User: How does this starting nanobody sit on its target, ribosome-binding factor A from Chloroflexota?

Target: MGRVRGINQKRVAERLHLSIASLISSGMRDVRLNLVTVTHVNVDRELEHANVWVCAPSQGKDRSDQVLSALTGAAGFVRHELASKLKLRRIPQLHFHWDFTPDKAAQIEKIIDGISDSYEDSRVKGNS

Starting design: AVQLQASGGGFVQPGGSLRLSCAASGFTGIINIMGWFRQAPGKEREFVSAIIWYNGVTYYADSVKGRFTISRDNSKNTVYLQMNSLRAEDTATYYCAAKISTYDPGGPTTLKSYWGQGTQVTVSS

Predicted complex (target, then binder):
């Protein structure tokens, strides 16, 4: 029972991942989505909600806000295109998240607290 | 309402071990990050360890590397901290923290940080 549901969740998540990645790379004309990568997709057991993680080479509050705003504002368009391509009975509601996986342990505290909007600036300065 | 319930603290002699647990509940959504922080009396709160939920990537403060191990159980929305070779300087209140995405019915996804009440760890001879 749960095993059959888990297989369907994985298959739906894989199909969503590939289709959303394809739409972002070649099917959408929004410049805010340039170089955006889909890093992970999951769906809930009832196939009602899908979570989509994204990232881009440039990090920081401004970039992540721009990307998430673009994707959230286009969620209806994305679901429409997915319904056309995937022939699923229902397309899950899409929830877009920024992939926060940091390079260094020192950055975790700031990410959890939401203290620094300049996380990218600090990293760039350190690399110089 | 989102709740983080931490447990497993206690009194232990130097060189001893403890295992902390923290369970997240009261939400519909997903966990992004869970981790542990600690605060000794009169000191600033400091990072101990964290795990990124979907990929399992782990992080440790330099002061605990090699002695502490973070892990998770996805089915229970629970994070663990195995603390070995405990020292007097590990004495602190340990706080579980998480960044969690919640979805309301028909509403937008909300990403927030949540903190548990803390559990006391005391290392003394």
């Amino acid at each position: 029972m749960g095993r059959v549901r888990g297989i369907n969740q994985k298959r739906v998540a894989e199909r969503l991942h590939l289709s959303i990645a394809s739409l972002i790379s070649s099917g959408m004309r929004d410049v805010r989505l340039n170089l955006v990568t889909v890093t992970h997709v999951n769906v809930d057991r009832e196939l009602e909600h899908a979570n989509v993680w994204v990232c881009a080479p440039s990090q920081g509050k401004d970039r992540s806000d721009q990307v998430l705003s673009a994707l959230t504002g286009a969620a209806g368009f994305v679901r429409h295109e997915l319904a056309s391509k995937l022939k699923l009975r229902r397309i899950p509601q899409l929830h877009f998240h920024w992939d926060f996986t940091p390079d260094k342990a020192a950055q975790i505290e700031k990410i959890i607290d939401g203290i620094s909007d300049s996380y990218e600036d600090s990293r760039v300065k350190g690399n110089s | 309402a989102v709740q983080l319930q931490a447990s497993g603290g206690g009194f232990v002699q130097p060189g001893g071990s403890l295992r902390l647990s923290c369970a997240a509940s009261g939400f519909t959504g997903i966990i992004n990050i869970m981790g542990w922080f600690r605060q000794a009396p009169g000191k600033e709160r400091e990072f101990v360890s964290a795990i990124i939920w979907y990929n399992g990537v782990t992080y440790y403060a330099d002061s605990v590397k090699g002695r502490f191990t973070i892990s998770r159980d996805n089915s229970k929305n629970t994070v663990y901290l195995q603390m070995n070779s405990l020292r007097a300087e590990d004495t602190a209140t340990y706080y579980c923290a998480a960044k969690i995405s919640t979805y309301d019915p028909g509403g937008p996804t909300t990403l927030k940080s949540y903190w548990g009440q803390g559990t006391q760890v005391t290392v003394s001879s």

Advisor: Its CDR loops reach the target's strands around His40, Asn51, Trp53, His95 and His97. The binder's Ile33, Phe37, Phe47 and Tyr59 lie against a target helix bearing Ile108 and Ile112, and its Arg45 forms a salt bridge with target Asp113. Numbering runs sequentially along each chain, not by an antibody scheme. All structures and outcomes here are computed, not measured.

User: The first round is Y103F+S113Y, in CDR3. Binder Tyr103 touches target His49 and His95 and hydrogen-bonds to Asn51, while binder Ser113 bonds to the target's Ile112 backbone. What happens?

Advisor: This is expected to hurt badly, and no reliable pose emerges. Removing a hydroxyl and crowding the helix with a large ring could both contribute.

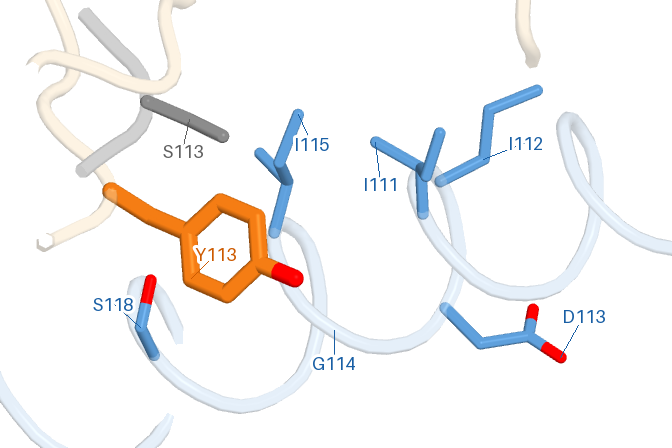
S113Y near target Ile112 and Asp113, with the old side chain gray, the new one orange and target residues blue. Only one of the repeated predictions is pictured each time, with dashes for its possible hydrogen bonds; the text follows the consensus of the predictions, so the two can differ.

User: What about T109V+L111R? Binder Thr109 touches and hydrogen-bonds to target His95, and Leu111 rests on target Phe100.

Advisor: The pair is predicted to hurt greatly. The binder's placement is too uncertain to assign contacts. Valine lacks threonine's hydroxyl, a possible cost that cannot be separated from the arginine's effect.

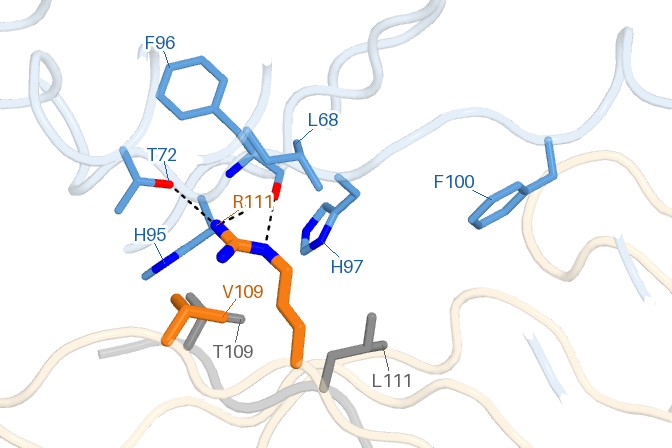
T109V+L111R with target His95, His97 and Phe100.

User: And S101T+Y103G? Binder Ser101 hydrogen-bonds to target His97, and Tyr103 meets target His49, Asn51 and His95.

Advisor: Expect it to hurt. There is no dependable pose to inspect, but glycine presumably gives up the ring's packing against the histidines.

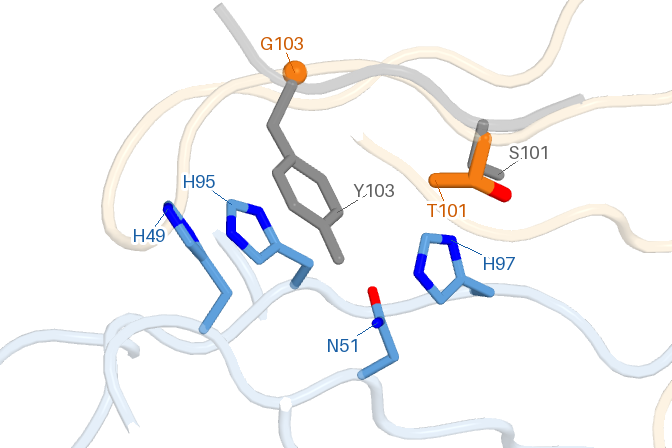
S101T+Y103G laid onto the earlier pose, by target His49, Asn51, His95 and His97.

User: Next is Y54F+L111Y. In CDR2, Tyr54 touches target His40 and Asp99, hydrogen-bonding to the latter. Binder Leu111 sits against target Phe100.

Advisor: This is expected to help, and it becomes the current lead. Phe54 loses the hydrogen bond but keeps both neighbours and adds target Trp53. Tyr111 packs against and bonds to target His97, while framework Trp115 gains target Ile115 and Tyr119. Broader aromatic packing may explain the gain, though neither edit is isolated.

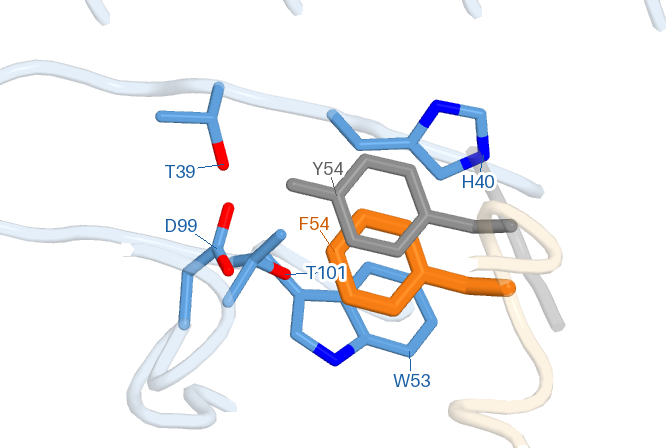
Y54F among target His40, Trp53 and Asp99.

User: With both edits carried forward, what does I30K+P105G do? Ile30 in CDR1 touches target Asn51, Trp53 and His97. Binder Pro105 has no lasting contact.

Advisor: The prediction is that it hurts. The binder shifts, Lys30 keeps only target Asn51, and Tyr103 loses target His49 and its bond to Asn51. A charged, flexible lysine probably suits this aromatic patch less well, and glycine may loosen CDR3.

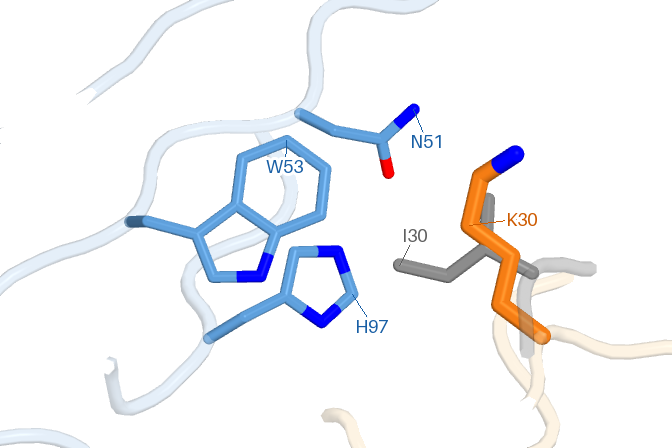
I30K beside target Asn51, Trp53 and His97.

User: How does T109V+Y111R fare? In the current lead, both old residues touch target His97, and Tyr111 also hydrogen-bonds to it.

Advisor: It is expected to hurt severely. In a shifted pose, Val109 touches target His95, while Arg111 reaches target Leu68 and forms a salt bridge with Asp65. Binder Lys99 and Ser113 lose target Ile115. The new charge pair apparently cannot offset the losses, but which edit is responsible is unclear.

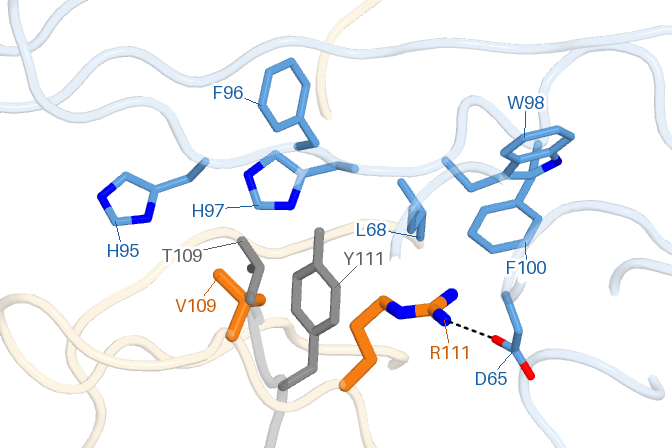
T109V+Y111R with target Asp65, Leu68, His95 and His97.

User: Consider Y103L+Y111S. Binder Tyr103 engages target His49, Asn51 and His95, and Tyr111 engages target His97.

Advisor: This should hurt a great deal, by the predictions. Leu103 retains only target His95, Ser111 finds no stable partner, and the binder moves. Both replacements probably lack the reach and flat surface to cover the histidines.

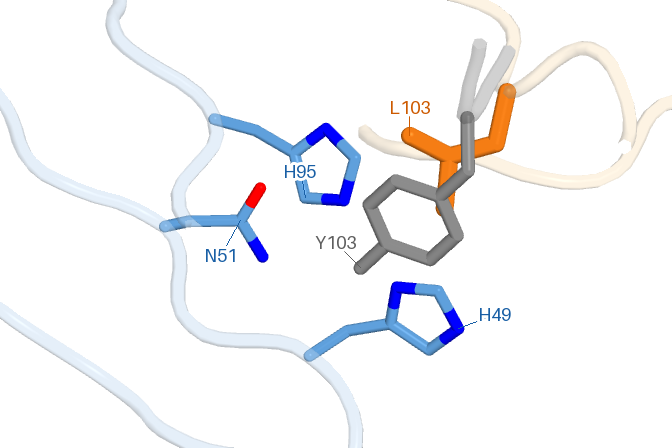
Y103L near target His49, Asn51 and His95.

User: What of A50G+Y111F? Ala50 in CDR2 grazes target Ile108 and Ile112, and Tyr111 packs against and bonds to target His97.

Advisor: Together they are predicted to hurt. The pose changes, Gly50 makes no regular contact, and Phe111 only brushes target Phe100. The tyrosine's hydroxyl may have held its ring at target His97, although the lost alanine methyl could matter too.

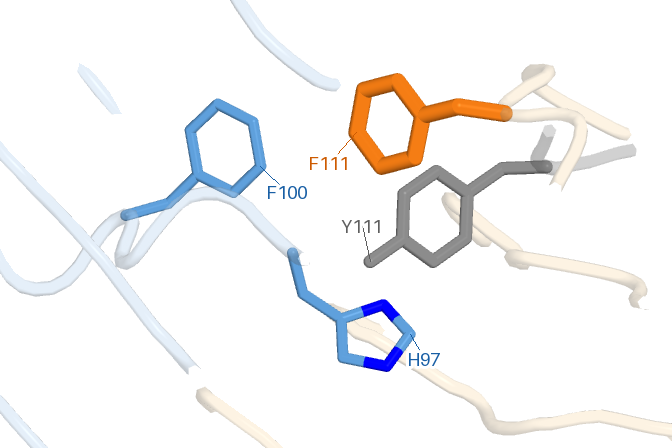
Y111F with target His97 and Phe100.

User: This round is I33W+F54Y. Ile33 in CDR1 lies on target Ile108 and Ile112, and Phe54 on target His40, Trp53 and Asp99.

Advisor: It is expected to hurt. Tyr54 keeps those contacts and bonds to target Asp99 again, but Trp33 moves to target Ile111 and Ile115, and framework Phe37 loses target Ile112. The bulky tryptophan seems to displace the binder along the helix.

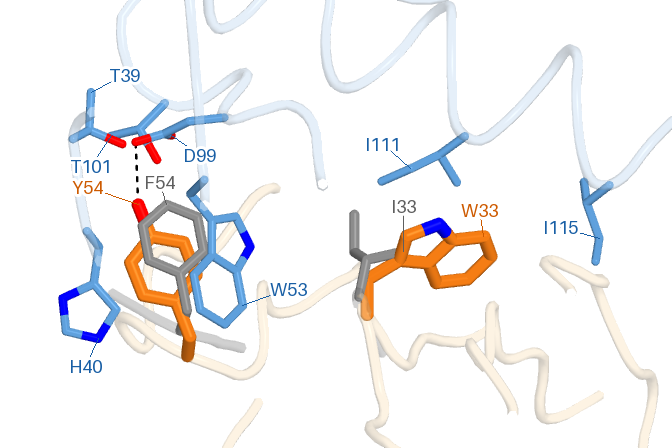
I33W+F54Y with target His40, Trp53, Asp99, Ile111 and Ile115.

User: And I52W+N55T, in CDR2? Ile52 touches target Phe100, and Asn55 hydrogen-bonds to target Thr101.

Advisor: The modelling says this hurts. Trp52 keeps target Phe100 and adds Ile111, but Thr55 loses the bond and merely skims target Thr101. Binder Lys99 comes off target Ile111 and Phe54 off target Asp99, suggesting that the large ring crowds its neighbours.

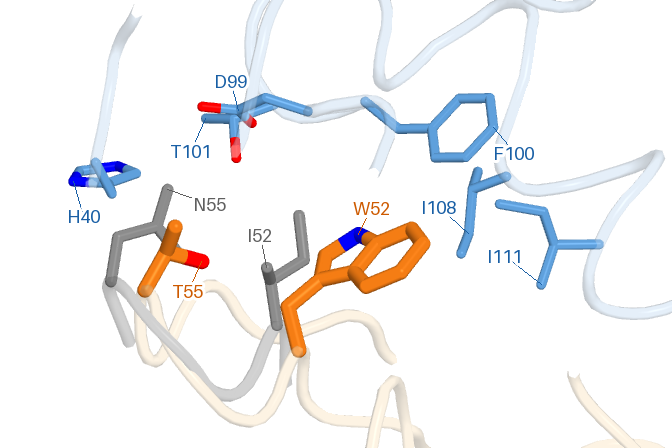
I52W+N55T near target Phe100, Thr101 and Ile111.

User: What happens with Y103G+K112E? Binder Tyr103 contacts target His49, Asn51 and His95, whereas binder Lys112 has no consistent partner.

Advisor: These edits are expected to hurt. Neither new residue holds the target, and as the pose shifts, binder Ile30 leaves target Asn51 and Trp53. Tyr103 may therefore steady more of the interface than its own patch.

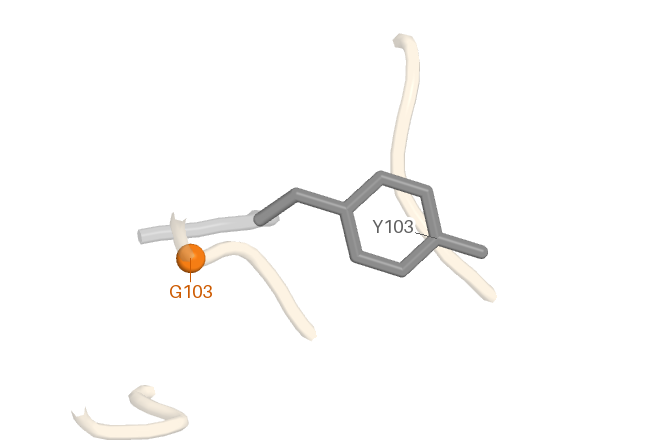
Y103G with the old binder laid onto the new pose and no target residue near enough to draw.

User: How about I33M+Y111N? Binder Ile33 touches target Ile108 and Ile112, and Tyr111 has its packing and bond with target His97.

Advisor: Expect this to hurt. Met33 spreads over target Phe100, Ile111, Gly114 and Ile115, while Asn111 hardly reaches target Leu68 and His97. Methionine's wider reach apparently does not make up for the contacts surrendered at both positions.

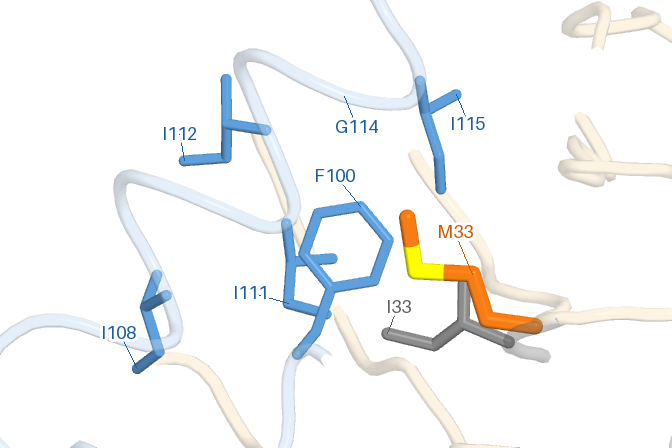
I33M among target Phe100, Ile108, Ile111, Ile112 and Ile115.

User: Next comes F54S+P105T. Binder Phe54 lies against target His40, Trp53 and Asp99, and binder Pro105 makes no persistent contact.

Advisor: It is predicted to hurt sharply, leaving no trustworthy pose. Serine is probably too small to replace the ring, though losing proline could also alter CDR3.

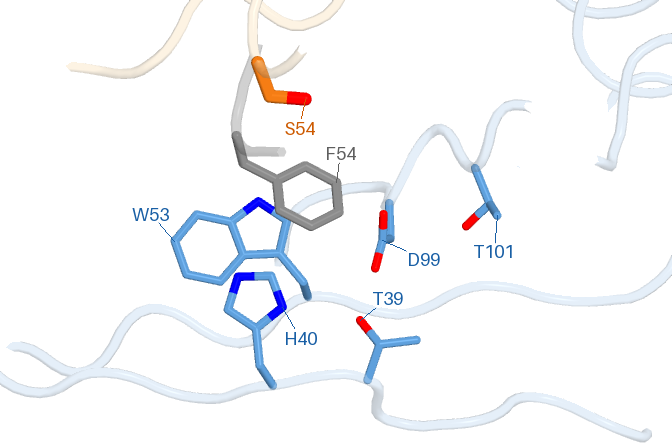
F54S beside target His40, Trp53 and Asp99.

User: And F54G+Y59S? Phe54 covers that same patch, and Tyr59 in CDR2 rests on target Ala105 and Ile108.

Advisor: This pair is expected to hurt heavily. The binder cannot be placed with confidence, plausibly because CDR2 loses aromatic packing on the strands and the helix at once.

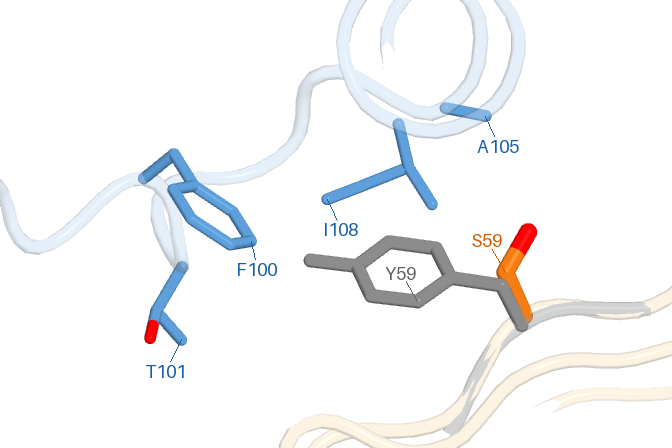
Y59S laid onto the earlier pose, near target Thr101, Ala105 and Ile108.

User: What does P108G+Y111R do? Pro108 in CDR3 grazes target Thr72, and Tyr111 packs against and bonds to target His97.

Advisor: It is expected to help greatly, and the variant becomes the current lead, retaining Phe54. The pose shifts, with Gly108 brushing target His95. Arg111 lies against target Leu68 and hydrogen-bonds to the Phe96 backbone, and binder Ser101 regains its bond to target His97.

Glycine may free the loop to seat the arginine, whose long stem can pack while its tip donates a hydrogen bond. Arginine fares poorly in both rounds that pair it with T109V, so its value seems to depend on the surrounding loop.

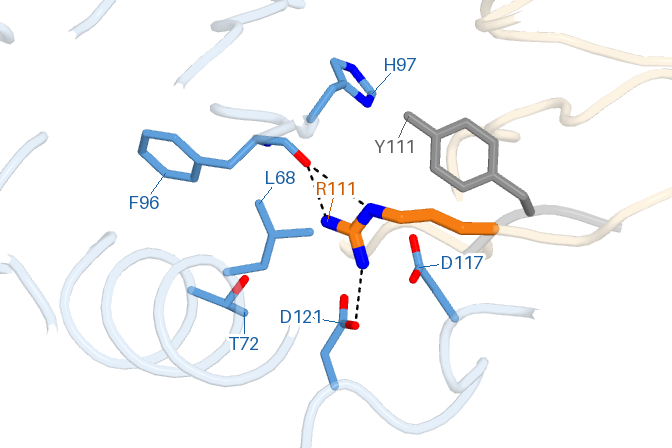
Y111R with target Leu68, Thr72, Phe96 and His97.

User: From there, what about D104S+R111L? Binder Asp104 has no stable contact, and Arg111 meets target Leu68 and the Phe96 backbone.

Advisor: That is predicted to hurt. Neither Ser104 nor Leu111 keeps a hold on the target. Leucine is shorter and its side chain cannot hydrogen-bond, which suggests that arginine contributes, though D104S may affect the loop too.

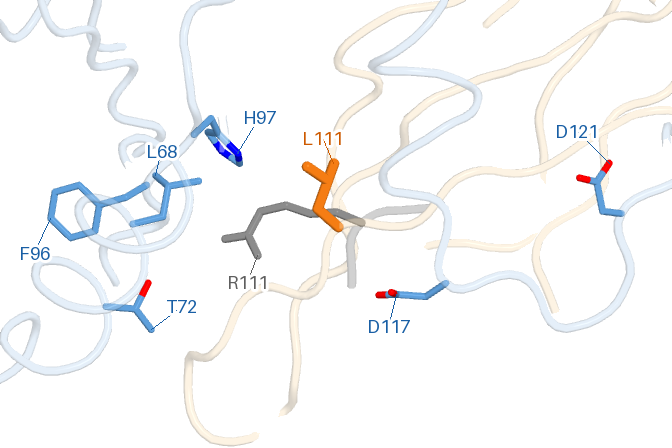
R111L near target Leu68, Phe96 and His97.

User: How does I33A+Y103R compare? Binder Ile33 now touches target Phe100, Ile108 and Ile112. Tyr103 covers target His49, Asn51 and His95, bonding to Asn51.

Advisor: The expectation is that it hurts. Ala33 keeps only target Ile112, and Arg103 only target His95. The binder shifts, and its Ser101 and Thr109 lose their bonds to the target histidines. Alanine probably underfills its site, while arginine seems a poor substitute for the ring.

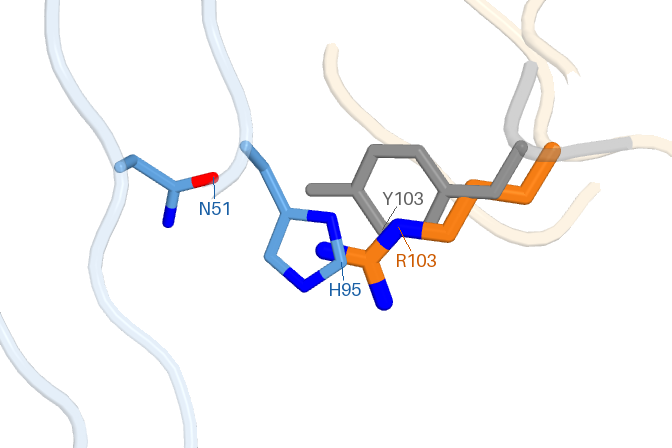
Y103R by target Asn51 and His95, with the old binder laid onto the new pose.

User: And K99E+Y103F? Lys99 in CDR3 leans on target Ile111, and Tyr103 has the same packing and bond to target Asn51.

Advisor: This is expected to hurt. Glu99 only skims target Phe100 and Ile111, and Phe103 keeps target His49 and His95 but loses Asn51. Binder Arg111 trades its backbone bond for a salt bridge with target Asp65. Both the tyrosine's hydroxyl and lysine's longer hydrocarbon stem may matter.

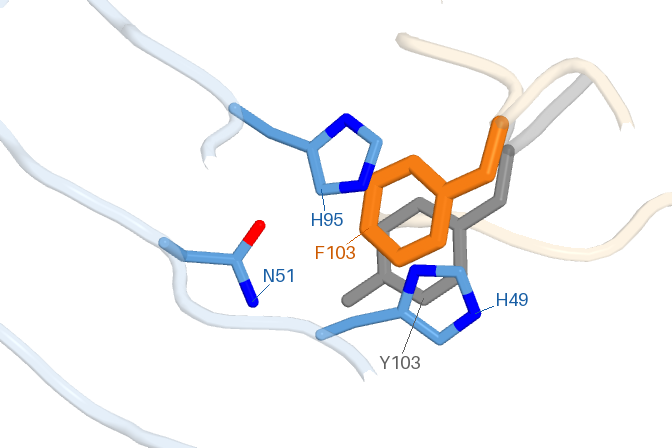
Y103F with target His49, Asn51 and His95.

User: Which design comes out best overall, and what does this target want from a binder?

Advisor: The best comes from the P108G+Y111R round. It differs from the start by Y54F+P108G+L111R and is predicted to be far better, with a confidently modelled interface.

Final design: AVQLQASGGGFVQPGGSLRLSCAASGFTGIINIMGWFRQAPGKEREFVSAIIWFNGVTYYADSVKGRFTISRDNSKNTVYLQMNSLRAEDTATYYCAAKISTYDPGGGTTRKSYWGQGTQVTVSS

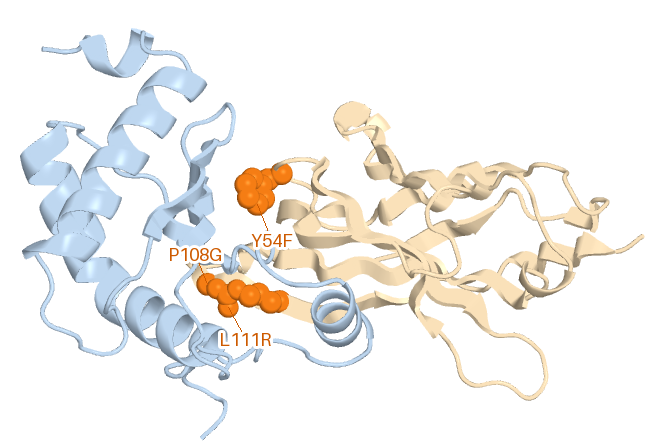
The whole final complex, with the target pale blue, the binder pale orange and side chains that differ from the start as orange spheres.

On the target's strands, the predictions favor aromatic rings supported by hydrogen bonds. Binder Phe54 covers target His40 and Trp53, and Tyr103 covers target His49 and His95 while bonding to Asn51. The binder's small hydroxyl residues, Ser101 and Thr109, bond to target His97 and His95. Binder Arg111 is favored alongside Gly108 and Thr109, where it reaches target Leu68 and the Phe96 backbone.

Along the target's helix, they favor hydrophobic packing from binder Ile33, Phe37, Tyr59 and the stem of Lys99, with Arg45 pairing with target Asp113. Between the strands and the helix, binder Ile52 rests on target Phe100 and Asn55 bonds to target Thr101.

The predictions argue against small residues at binder positions 54 and 59, replacing Tyr103, valine at 109, and tryptophan at 33 or 52. Every round changes two residues, so these preferences are inferences, and a new contact is best judged together with what the rest of the interface loses.